# A nanobody against a Ferrimonas thioredoxin-like protein

The surface this nanobody covers is made mostly of loops, one of them carrying a tryptophan just ahead of a cysteine pair, with a helix along one side. It belongs to a Ferrimonas protein annotated as a thiol-disulfide isomerase or thioredoxin. All structures and binding effects here are computed rather than measured, and they may be mistaken.

Target sequence: MKLRPLLLSLTLAACSLPIHSLASNLPKVYPTGDPIEKPMIMTKFVEFSNARKPPELIFDDRQGKPVSMNQYQGKVTLINIWASWCGPCIKELPAMRQLEQDYAHKNLKVVPVSIDELSPDEVYNVLANYQLDDIDSLFDKEHSMNGVMPVNVVPATYVLDSNGNLVGFVRGYLDWEDKDVAPYLDQLIDKYTHLNPITP

Starting nanobody: QVQLVESGGGLVQAGGSLRLSCAASGYTSSIGKMGWYRQAPGKERELVAGIIRIVGFTYYADSVKGRFTISRDNAKNTVYLQMNSLKPEDTAVYYCAAISLGGSINRYWGQGTQVTVSS

Co-folded model of the target and the binder:
């Protein structure tokens, strides 16, 4: 049996201290230009000055089938990282469900992704206790998000442009139902939905 | 930070019972879940049972369902593992674990308590 090297693609990022430095190991794709002006509710959101290319992100659906984030290209994607044991995450999920419904025919995709060690069926049993089991969540069993940024805070939401490049994130709870959120999301969609592929 | 202290381990005959306790102290309001793991010699540490703080939802490894019961005493910040119908295969060091949300996600472990089931 050959000894296989353990490749942890983000081991160098584990000790990066400013929020922007956690993604600084990812290749730059393009400068994002002037930042979108943030309303007060969005003060914790970080918009990157350079879009960054993540590795391919693959999560499992409820049946264990792999789902690549590449299939959502063409839309700005919100990857919402949550866990069933995380109270602030559970508090966020009704708003995430509403955003997915409100944006179903627009250039935004909302993707809840659980980091639970529990099976998907057990996670859905927990969601049933909150009457949230109608949420279509993916599962990060293989820790694919570690290739982007270590998941050390939940909830967390990562924003991909329409070509799958990381353009921003927020760590911690956000009241996504706040009246100023939708206008800000609309500006993110306008800025980051690209008509043509962008290459460096 | 969170500290976890296990108690209740020991030697017991097959078919017998033990009750493990895990007392949490420190910043316990930030705990999202608590549970029990076990590690037998030469094996990886495995989940035994857990309880999610918000909703009180309990879950179990298939190997212990129907025999083990996890419960909690909120006033004491303590979780219990009632282990009935013990088998020699249950012999392991049992570890209490907690997941905390204070600042960033942290997993805390107790020191472990030995459970030995003789045939």
């Amino acid at each position: 049996m050959k000894l296989r090297p353990l490749l942890l693609s983000l081991t160098l990022a584990a000790c990066s201290l400013p929020i922007h430095s956690l993604a600084s190991n990812l290749p730059k794709v393009y400068p994002t230009g002037d930042p979108i002006e943030k309303p007060m509710i969005m003060t914790k959101f970080v918009e990157f000055s350079n879009a960054r290319k993540p590795p391919e992100l693959i999560f499992d659906d409820r049946q264990g089938k792999p789902v690549s984030m590449n299939q959502y290209q063409g839309k700005v994607t919100l990857i919402n990282i949550w866990a069933s044991w995380c109270g602030p995450c559970i508090k966020e999920l009704p708003a995430m469900r509403q955003l997915e419904q409100d944006y179903a025919h627009k250039n935004l995709k909302v993707v809840p992704v659980s980091i639970d060690e529990l099976s998907p069926d057990e996670v859905y049993n927990v969601l049933a206790n909150y009457q949230l089991d109608d949420i279509d969540s993916l599962f990060d069993k293989e820790h694919s998000m570690n290739g982007v940024m270590p998941v050390n805070v939940v909830p967390a939401t990562y924003v991909l442009d329409s070509n799958g490049n990381l353009v921003g994130f927020v760590r911690g709870y956000l009241d996504w139902e706040d009246k100023d959120v939708a206008p800000y999301l609309d500006q993110l969609i306008d800025k980051y939905t690209h008509l043509n592929p962008i290459t460096p | 930070q969170v500290q976890l202290v296990e108690s209740g381990g020991g030697l017991v005959q097959a078919g017998g019972s033990l009750r493990l306790s895990c007392a949490a102290s420190g910043y316990t309001s930030s705990i999202g879940k608590m549970g029990w793991y076990r590690q037998a010699p030469g094996k990886e540490r495995e989940l035994v049972a857990g309880i999610i703080r918000i909703v009180g939802f309990t879950y179990y490894a298939d190997s212990v369902k129907g025999r083990f019961t996890i419960s909690r005493d909120n006033a004491k910040n303590t979780v219990y593992l009632q282990m009935n119908s013990l088998k020699p295969e249950d012999t392991a060091v049992y570890y209490c674990a907690a997941i905390s949300l204070g600042g960033s996600i942290n997993r805390y472990w107790g020191q472990g308590t030995q459970v030995t089931v003789s045939s």

Residues are numbered sequentially along each chain, without an antibody numbering scheme.

In the starting model, the target's W85 is surrounded by the binder's K33 (CDR1), I52 (CDR2), and I99, L101 and I105 (CDR3). The binder's V55 and F57 lie against the target helix bearing N125, V126, N129 and Y130, while its I105 follows the target's N152–V154 loop and makes a backbone hydrogen bond to N152. Target E117 forms a hydrogen bond with binder Y37 and a salt bridge with binder R107.

Every mutation is made in the binder, on the running best, which is initially the starting design.

## Y59->N

The Y59->N variant's predicted affinity is lower than that of the starting design. Either side chain at this CDR2 position touches target L118, but a small polar amide is probably a poorer partner for leucine than an aromatic ring. Binder V55 also loses contact with target N129.

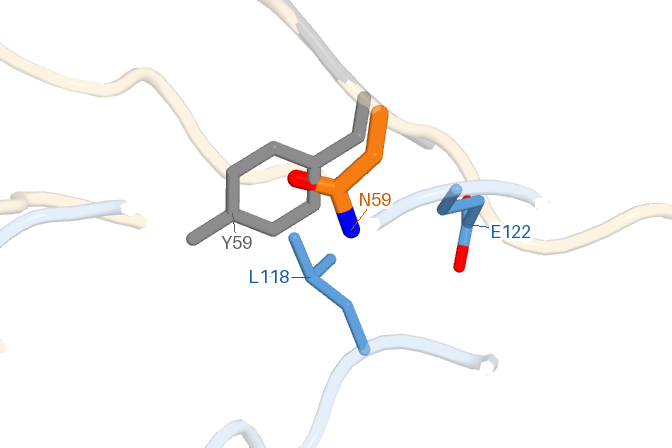
Y59->N near target L118 and E122, with the old side chain gray, the new one orange and target residues blue. The close-ups each come from a single predicted structure, whose polar contacts are dashed; the description keeps to bonds found in a majority of the models.

## S104->K

S104->K is evaluated for its effect on binding, and the prediction is neutral. This CDR3 serine only grazes target N152 and V153, and lysine only grazes N152, so the added charge apparently finds no partner. The starting design stays in place.

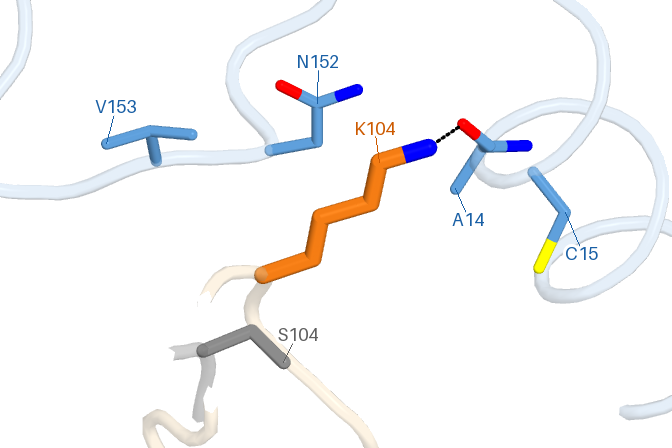
S104->K with target N152 and V153.

## I99->Y

Set against the running best, I99->Y is predicted to underperform. Tyrosine keeps this CDR3 position's contact with target W85 and adds a hydrogen bond to target E117. The contacts do not explain the setback, but they show that an extra hydrogen bond need not improve a design.

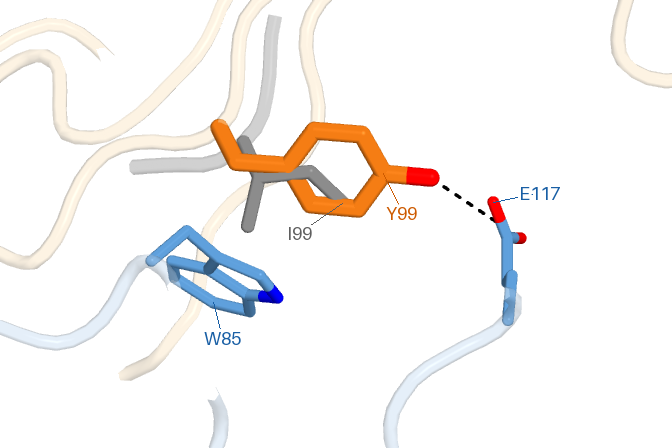
I99->Y with target W85 and E117.

## I54->L

Modelled affinity is higher with I54->L, which becomes the running best. In CDR2, isoleucine brushes target G87 and Y130, whereas leucine makes no consistent contact in this model. The contacts leave the gain unexplained, though moving the side chain's branch away from the backbone might ease the loop's conformation.

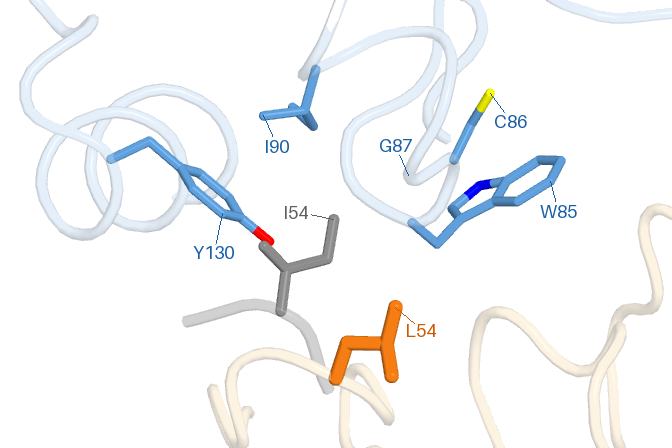
I54->L with target W85, G87 and Y130.

## V55->A

For V55->A, the computed effect on binding is strongly unfavorable. Valine in CDR2 rests against N129 and Y130 on the target helix, and with alanine the complex cannot be modelled reliably. The two missing methyl groups likely supply important packing, so valine stays.

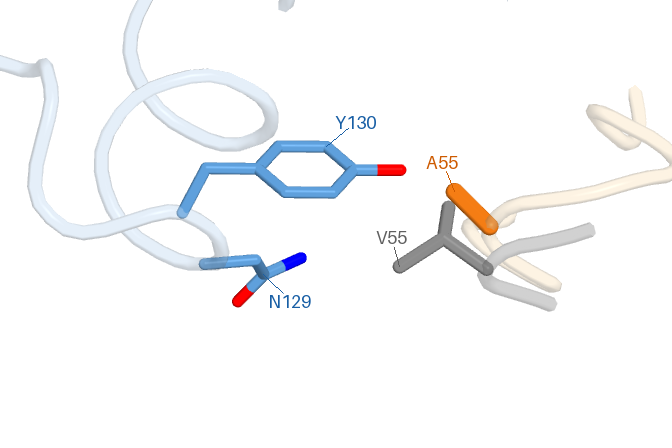
V55->A with target N129 and Y130.

## I52->N

I52->N is predicted to fall far short of the running best. Isoleucine fits among target S84, W85 and V126, linking the tryptophan loop to the helix, and the variant yields no trustworthy binding geometry. Burying an amide in this largely nonpolar spot would probably cost it hydrogen bonds to water with little in return.

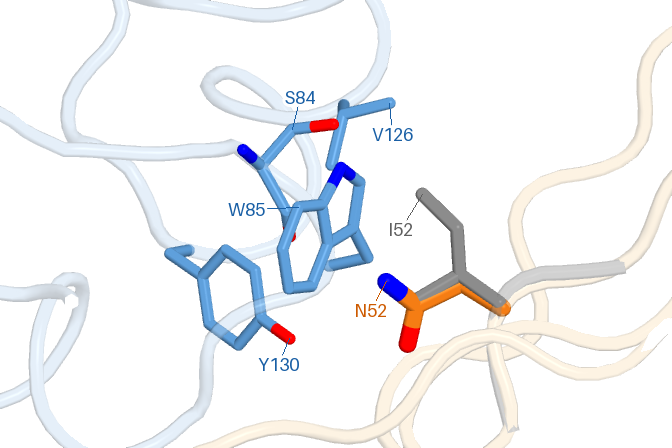
I52->N, laid onto the earlier design's pose, with target S84, W85, V126 and Y130.

## L101->F

The L101->F variant is expected to bind more tightly than the running best, and replaces it. Leucine in CDR3 contacts target W85 and C86, and phenylalanine keeps both while reaching P88. Aromatic faces pack well against proline rings, which plausibly accounts for the gain.

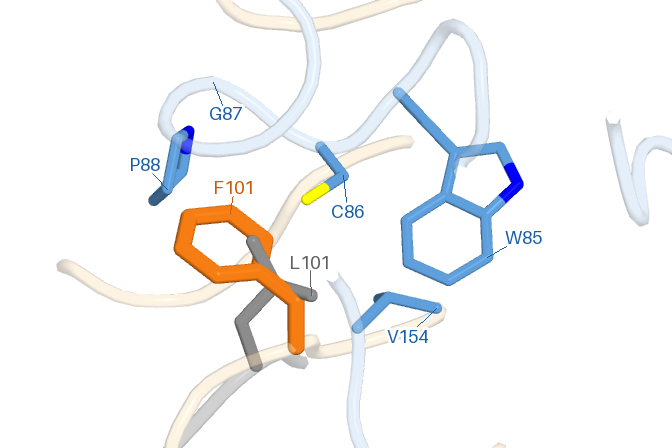
L101->F with target W85, C86 and P88.

## F57->L/S100->F/I105->W

The binding prediction for F57->L/S100->F/I105->W is strongly unfavorable, and no dependable pose emerges. Beforehand, F57 covers target N125 and V126, S100 skims W85, and I105 sits between W85 and the N152–V154 loop. Losing a ring at the helix or crowding W85 with two new ones could each be responsible, and this design cannot separate them.

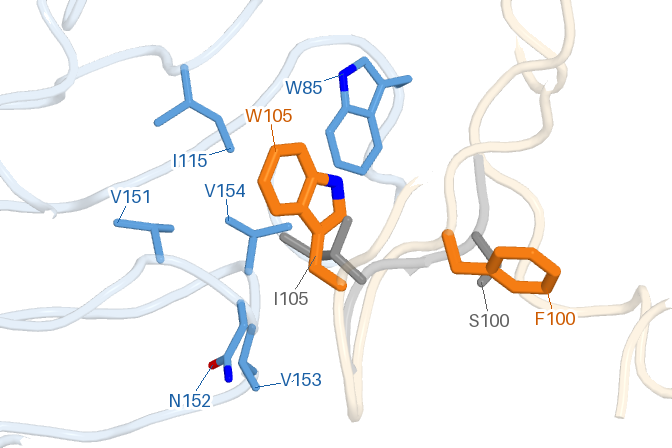
I105->W and S100->F with target W85, N152, V153 and V154.

## F101->P/I105->G

F101->P/I105->G trails the running best by a wide margin in predicted binding. It removes the ring that covers target W85, C86 and P88, along with the side chain that meets W85 and N152–V154. The complex becomes too uncertain to interpret. Proline and glycine also change backbone flexibility, so CDR3 may lose shape as well as packing.

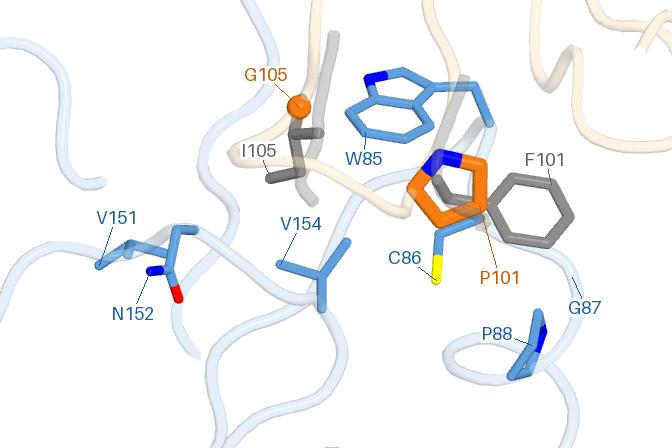
F101->P/I105->G with target W85, C86, P88, N152 and V154.

## R53->L/F57->Y

Predicted affinity rises with R53->L/F57->Y, and both CDR2 mutations are carried forward. Neither residue at 53 touches the target consistently, and tyrosine at 57 keeps phenylalanine's packing on target N125 and V126. Elsewhere, binder K33 gains a salt bridge to target E117. A hydroxyl may suit this partly polar helix face, but neither mutation can be credited alone.

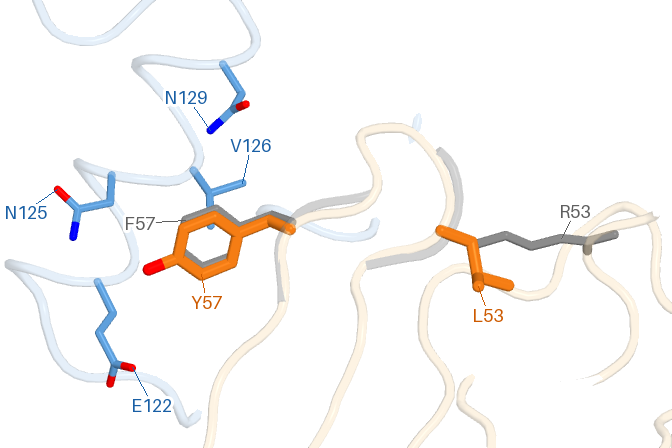
F57->Y and R53->L with target E122, N125, V126 and N129.

## K33->T/Y59->F

K33->T/Y59->F is computed to be very unfavorable for binding. Threonine still touches target W85 but cannot form lysine's salt bridge to E117, while phenylalanine still meets target L118. Binder I105 loses target V153, and binder Y57 gains a hydrogen bond to target N125. Shortening the lysine is the larger chemical change, although the missing hydroxyl at 59 may matter too.

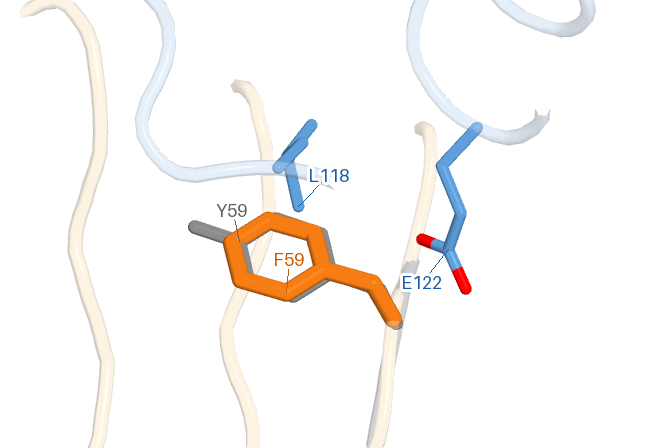
Y59->F with target L118 and E122.

## L54->Y

Against the running best, L54->Y comes out behind in the prediction. Leucine by now rests on target Y130, and tyrosine does the same. Binder Y57 gains a hydrogen bond to target N125, while the salt bridge from binder K33 to target E117 disappears. The bulkier ring may shift the fit without adding useful packing, so leucine stays.

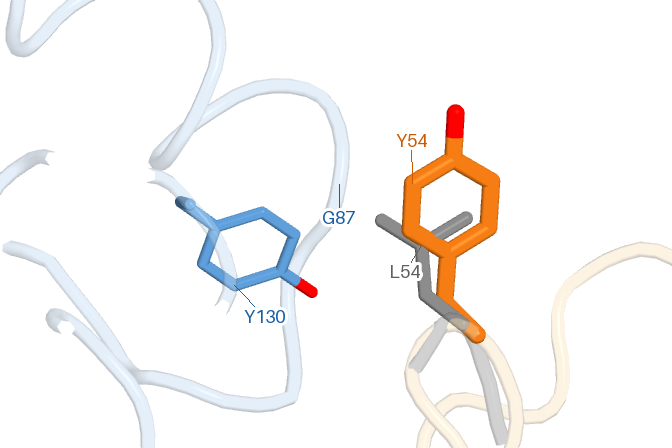
L54->Y with target G87 and Y130.

## F101->W/S104->L/N106->S

The F101->W/S104->L/N106->S variant has higher modelled affinity and becomes the running best. Tryptophan covers target W85, C86 and P88, as phenylalanine does, but with a broader ring. Leucine at 104 packs against target N152, which serine merely brushes, and neither residue at 106 makes steady contact.

Better packing at 101 or 104 is a reasonable explanation, though neither is isolated. The gain comes despite losing the salt bridge between binder K33 and target E117, so that bridge appears dispensable.

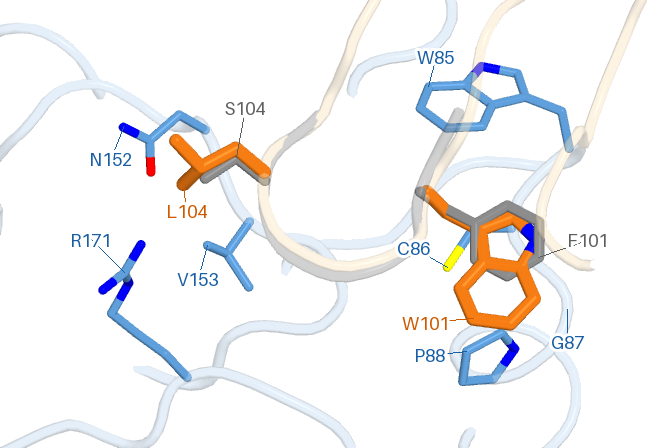
F101->W and S104->L with target W85, C86, P88 and N152.

## V55->T/I99->Y/L104->I

For V55->T/I99->Y/L104->I, the predicted effect is sharply unfavorable. Threonine keeps target Y130 but loses N129, and isoleucine at 104 has only a glancing contact with N152. Tyrosine at 99 touches target W85 and E117, and both it and binder Y37 hydrogen-bond to E117.

Meanwhile, binder I105 loses its packing on target W85 and V153 and its backbone bond to N152. The new bonds apparently cannot make up for a loosened CDR3, though the responsible mutation is uncertain.

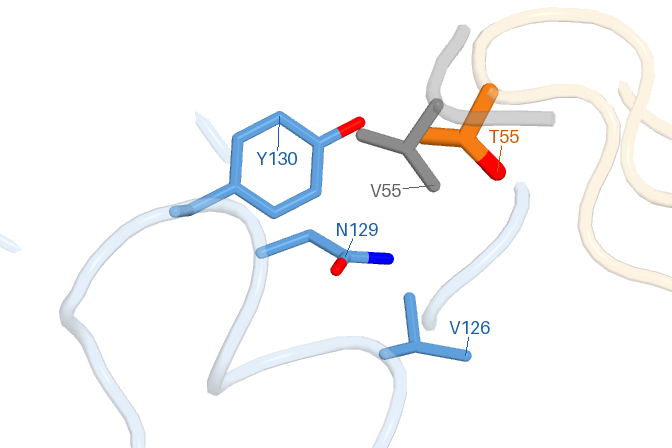
V55->T with target V126, N129 and Y130.

## W101->L/G103->Y

W101->L/G103->Y is expected to underperform the running best. Leucine keeps target W85 and C86 but gives up P88. At 103 in CDR3, glycine skims target N152 and V153, and tyrosine, for all its size, only skims V153. The result fits the earlier advantage of a ring at 101, although replacing glycine could also contribute.

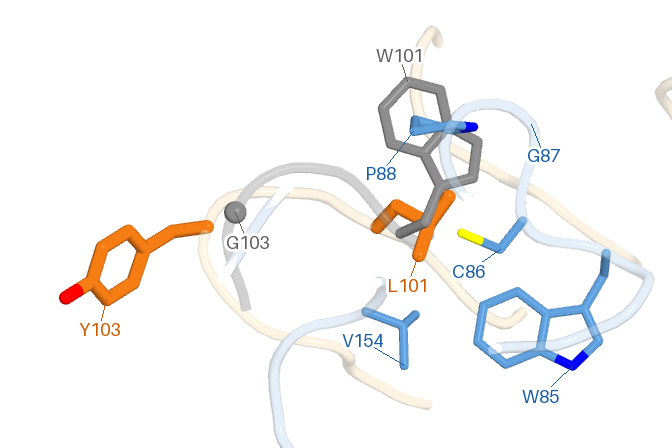
W101->L/G103->Y with target W85, C86, P88 and V154.

## G32->Q/L104->S/I105->L

Computed affinity is far lower with G32->Q/L104->S/I105->L, and the model gives no reliable placement. Glutamine adds bulk where CDR1 just touches target W85, serine removes the leucine that packs on target N152, and leucine reshapes the side chain between W85 and N152–V154. Earlier designs tolerate serine at 104, so suspicion falls mainly on 32 and 105.

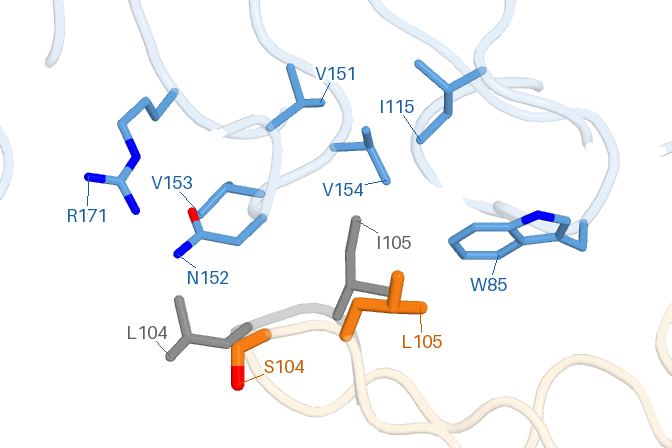
I105->L and L104->S with target W85, N152, V153 and V154.

## I52->R/G103->W

The binding prediction for I52->R/G103->W is heavily unfavorable, with no credible pose. Arginine brings length and charge to isoleucine's place among target S84, W85 and V126, while tryptophan replaces a glycine that lightly touches N152 and V153. The outcome agrees with a nonpolar preference at 52, but bulk at 103 is another possible cause.

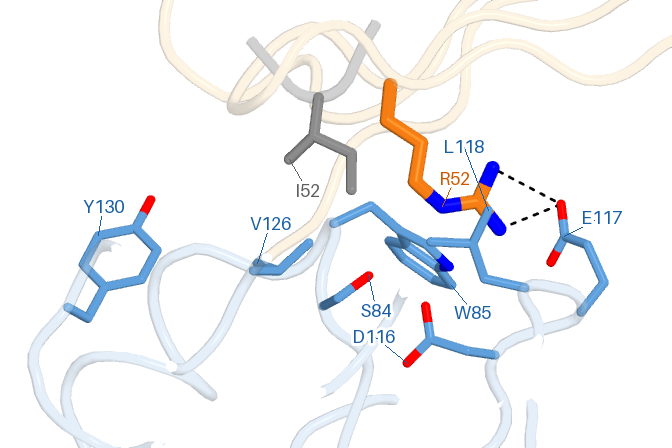
I52->R with target S84, W85, E117 and V126.

## Y57->K

Y57->K is predicted to perform far below the running best. Tyrosine spans target N125 and V126, whereas lysine reaches only V126, and binder I52 loses its own contact with V126. A flat ring probably both covers the helix and supports neighboring packing in a way that a flexible, charged chain cannot.

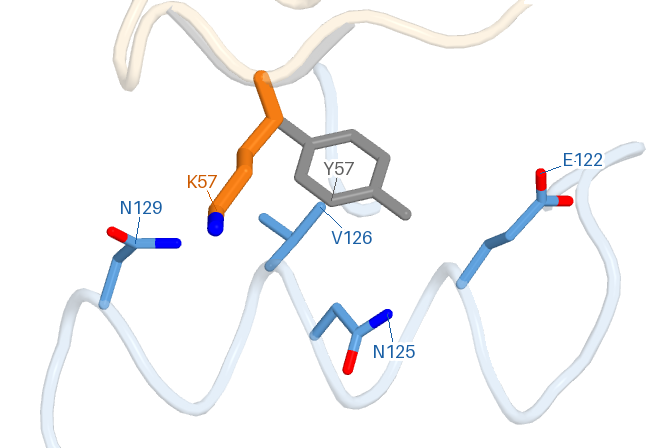
Y57->K with target E122, N125, V126 and N129.

## The final design

The overall best is the design reached with F101->W/S104->L/N106->S. Relative to the start it carries R53->L/I54->L/F57->Y/L101->W/S104->L/N106->S. Its predicted binding is far better than the starting nanobody's, and its interface is modelled with confidence.

Final sequence: QVQLVESGGGLVQAGGSLRLSCAASGYTSSIGKMGWYRQAPGKERELVAGIILLVGYTYYADSVKGRFTISRDNAKNTVYLQMNSLKPEDTAVYYCAAISWGGLISRYWGQGTQVTVSS

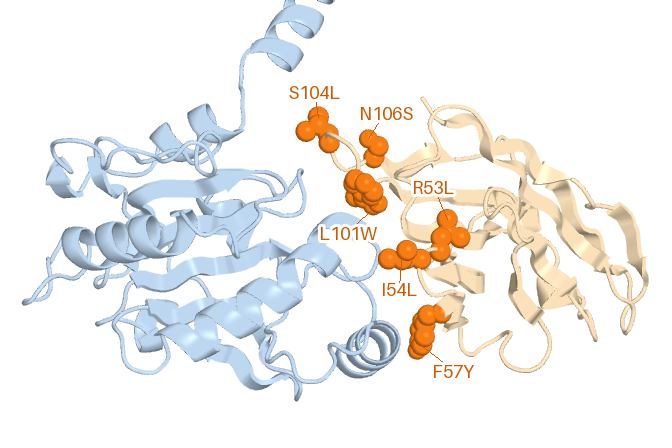
The final complex, with the target pale blue, the binder pale orange and side chains that differ from the start as orange spheres.

## What this target wants from a binder

The predictions favor close, mostly nonpolar packing around target W85, supplied by binder K33, I52, I99, W101 and I105. At 101 they favor an aromatic ring that extends to target P88. Isoleucine is the safest choice at 105, with its backbone bond to target N152, although every replacement there comes with other mutations. Leucine at 104 adds packing on the same target loop.

Along the target helix, the predictions favor compact hydrophobic side chains in CDR2, namely I52, L54 and V55, together with an aromatic ring at 57 over target N125 and V126. Tyrosine remains the preferred residue at 59, against target L118.

They argue against polar residues at 52, a smaller side chain at 55, lysine at 57, and tyrosine at 54 or 99. Bulk at 32 or 103 and shortening K33 are also suspect, on evidence from combined mutations only. Extra hydrogen bonds to target E117 or N125 are no guarantee of improvement, and the final model relies on packing, with no steady bond to E117.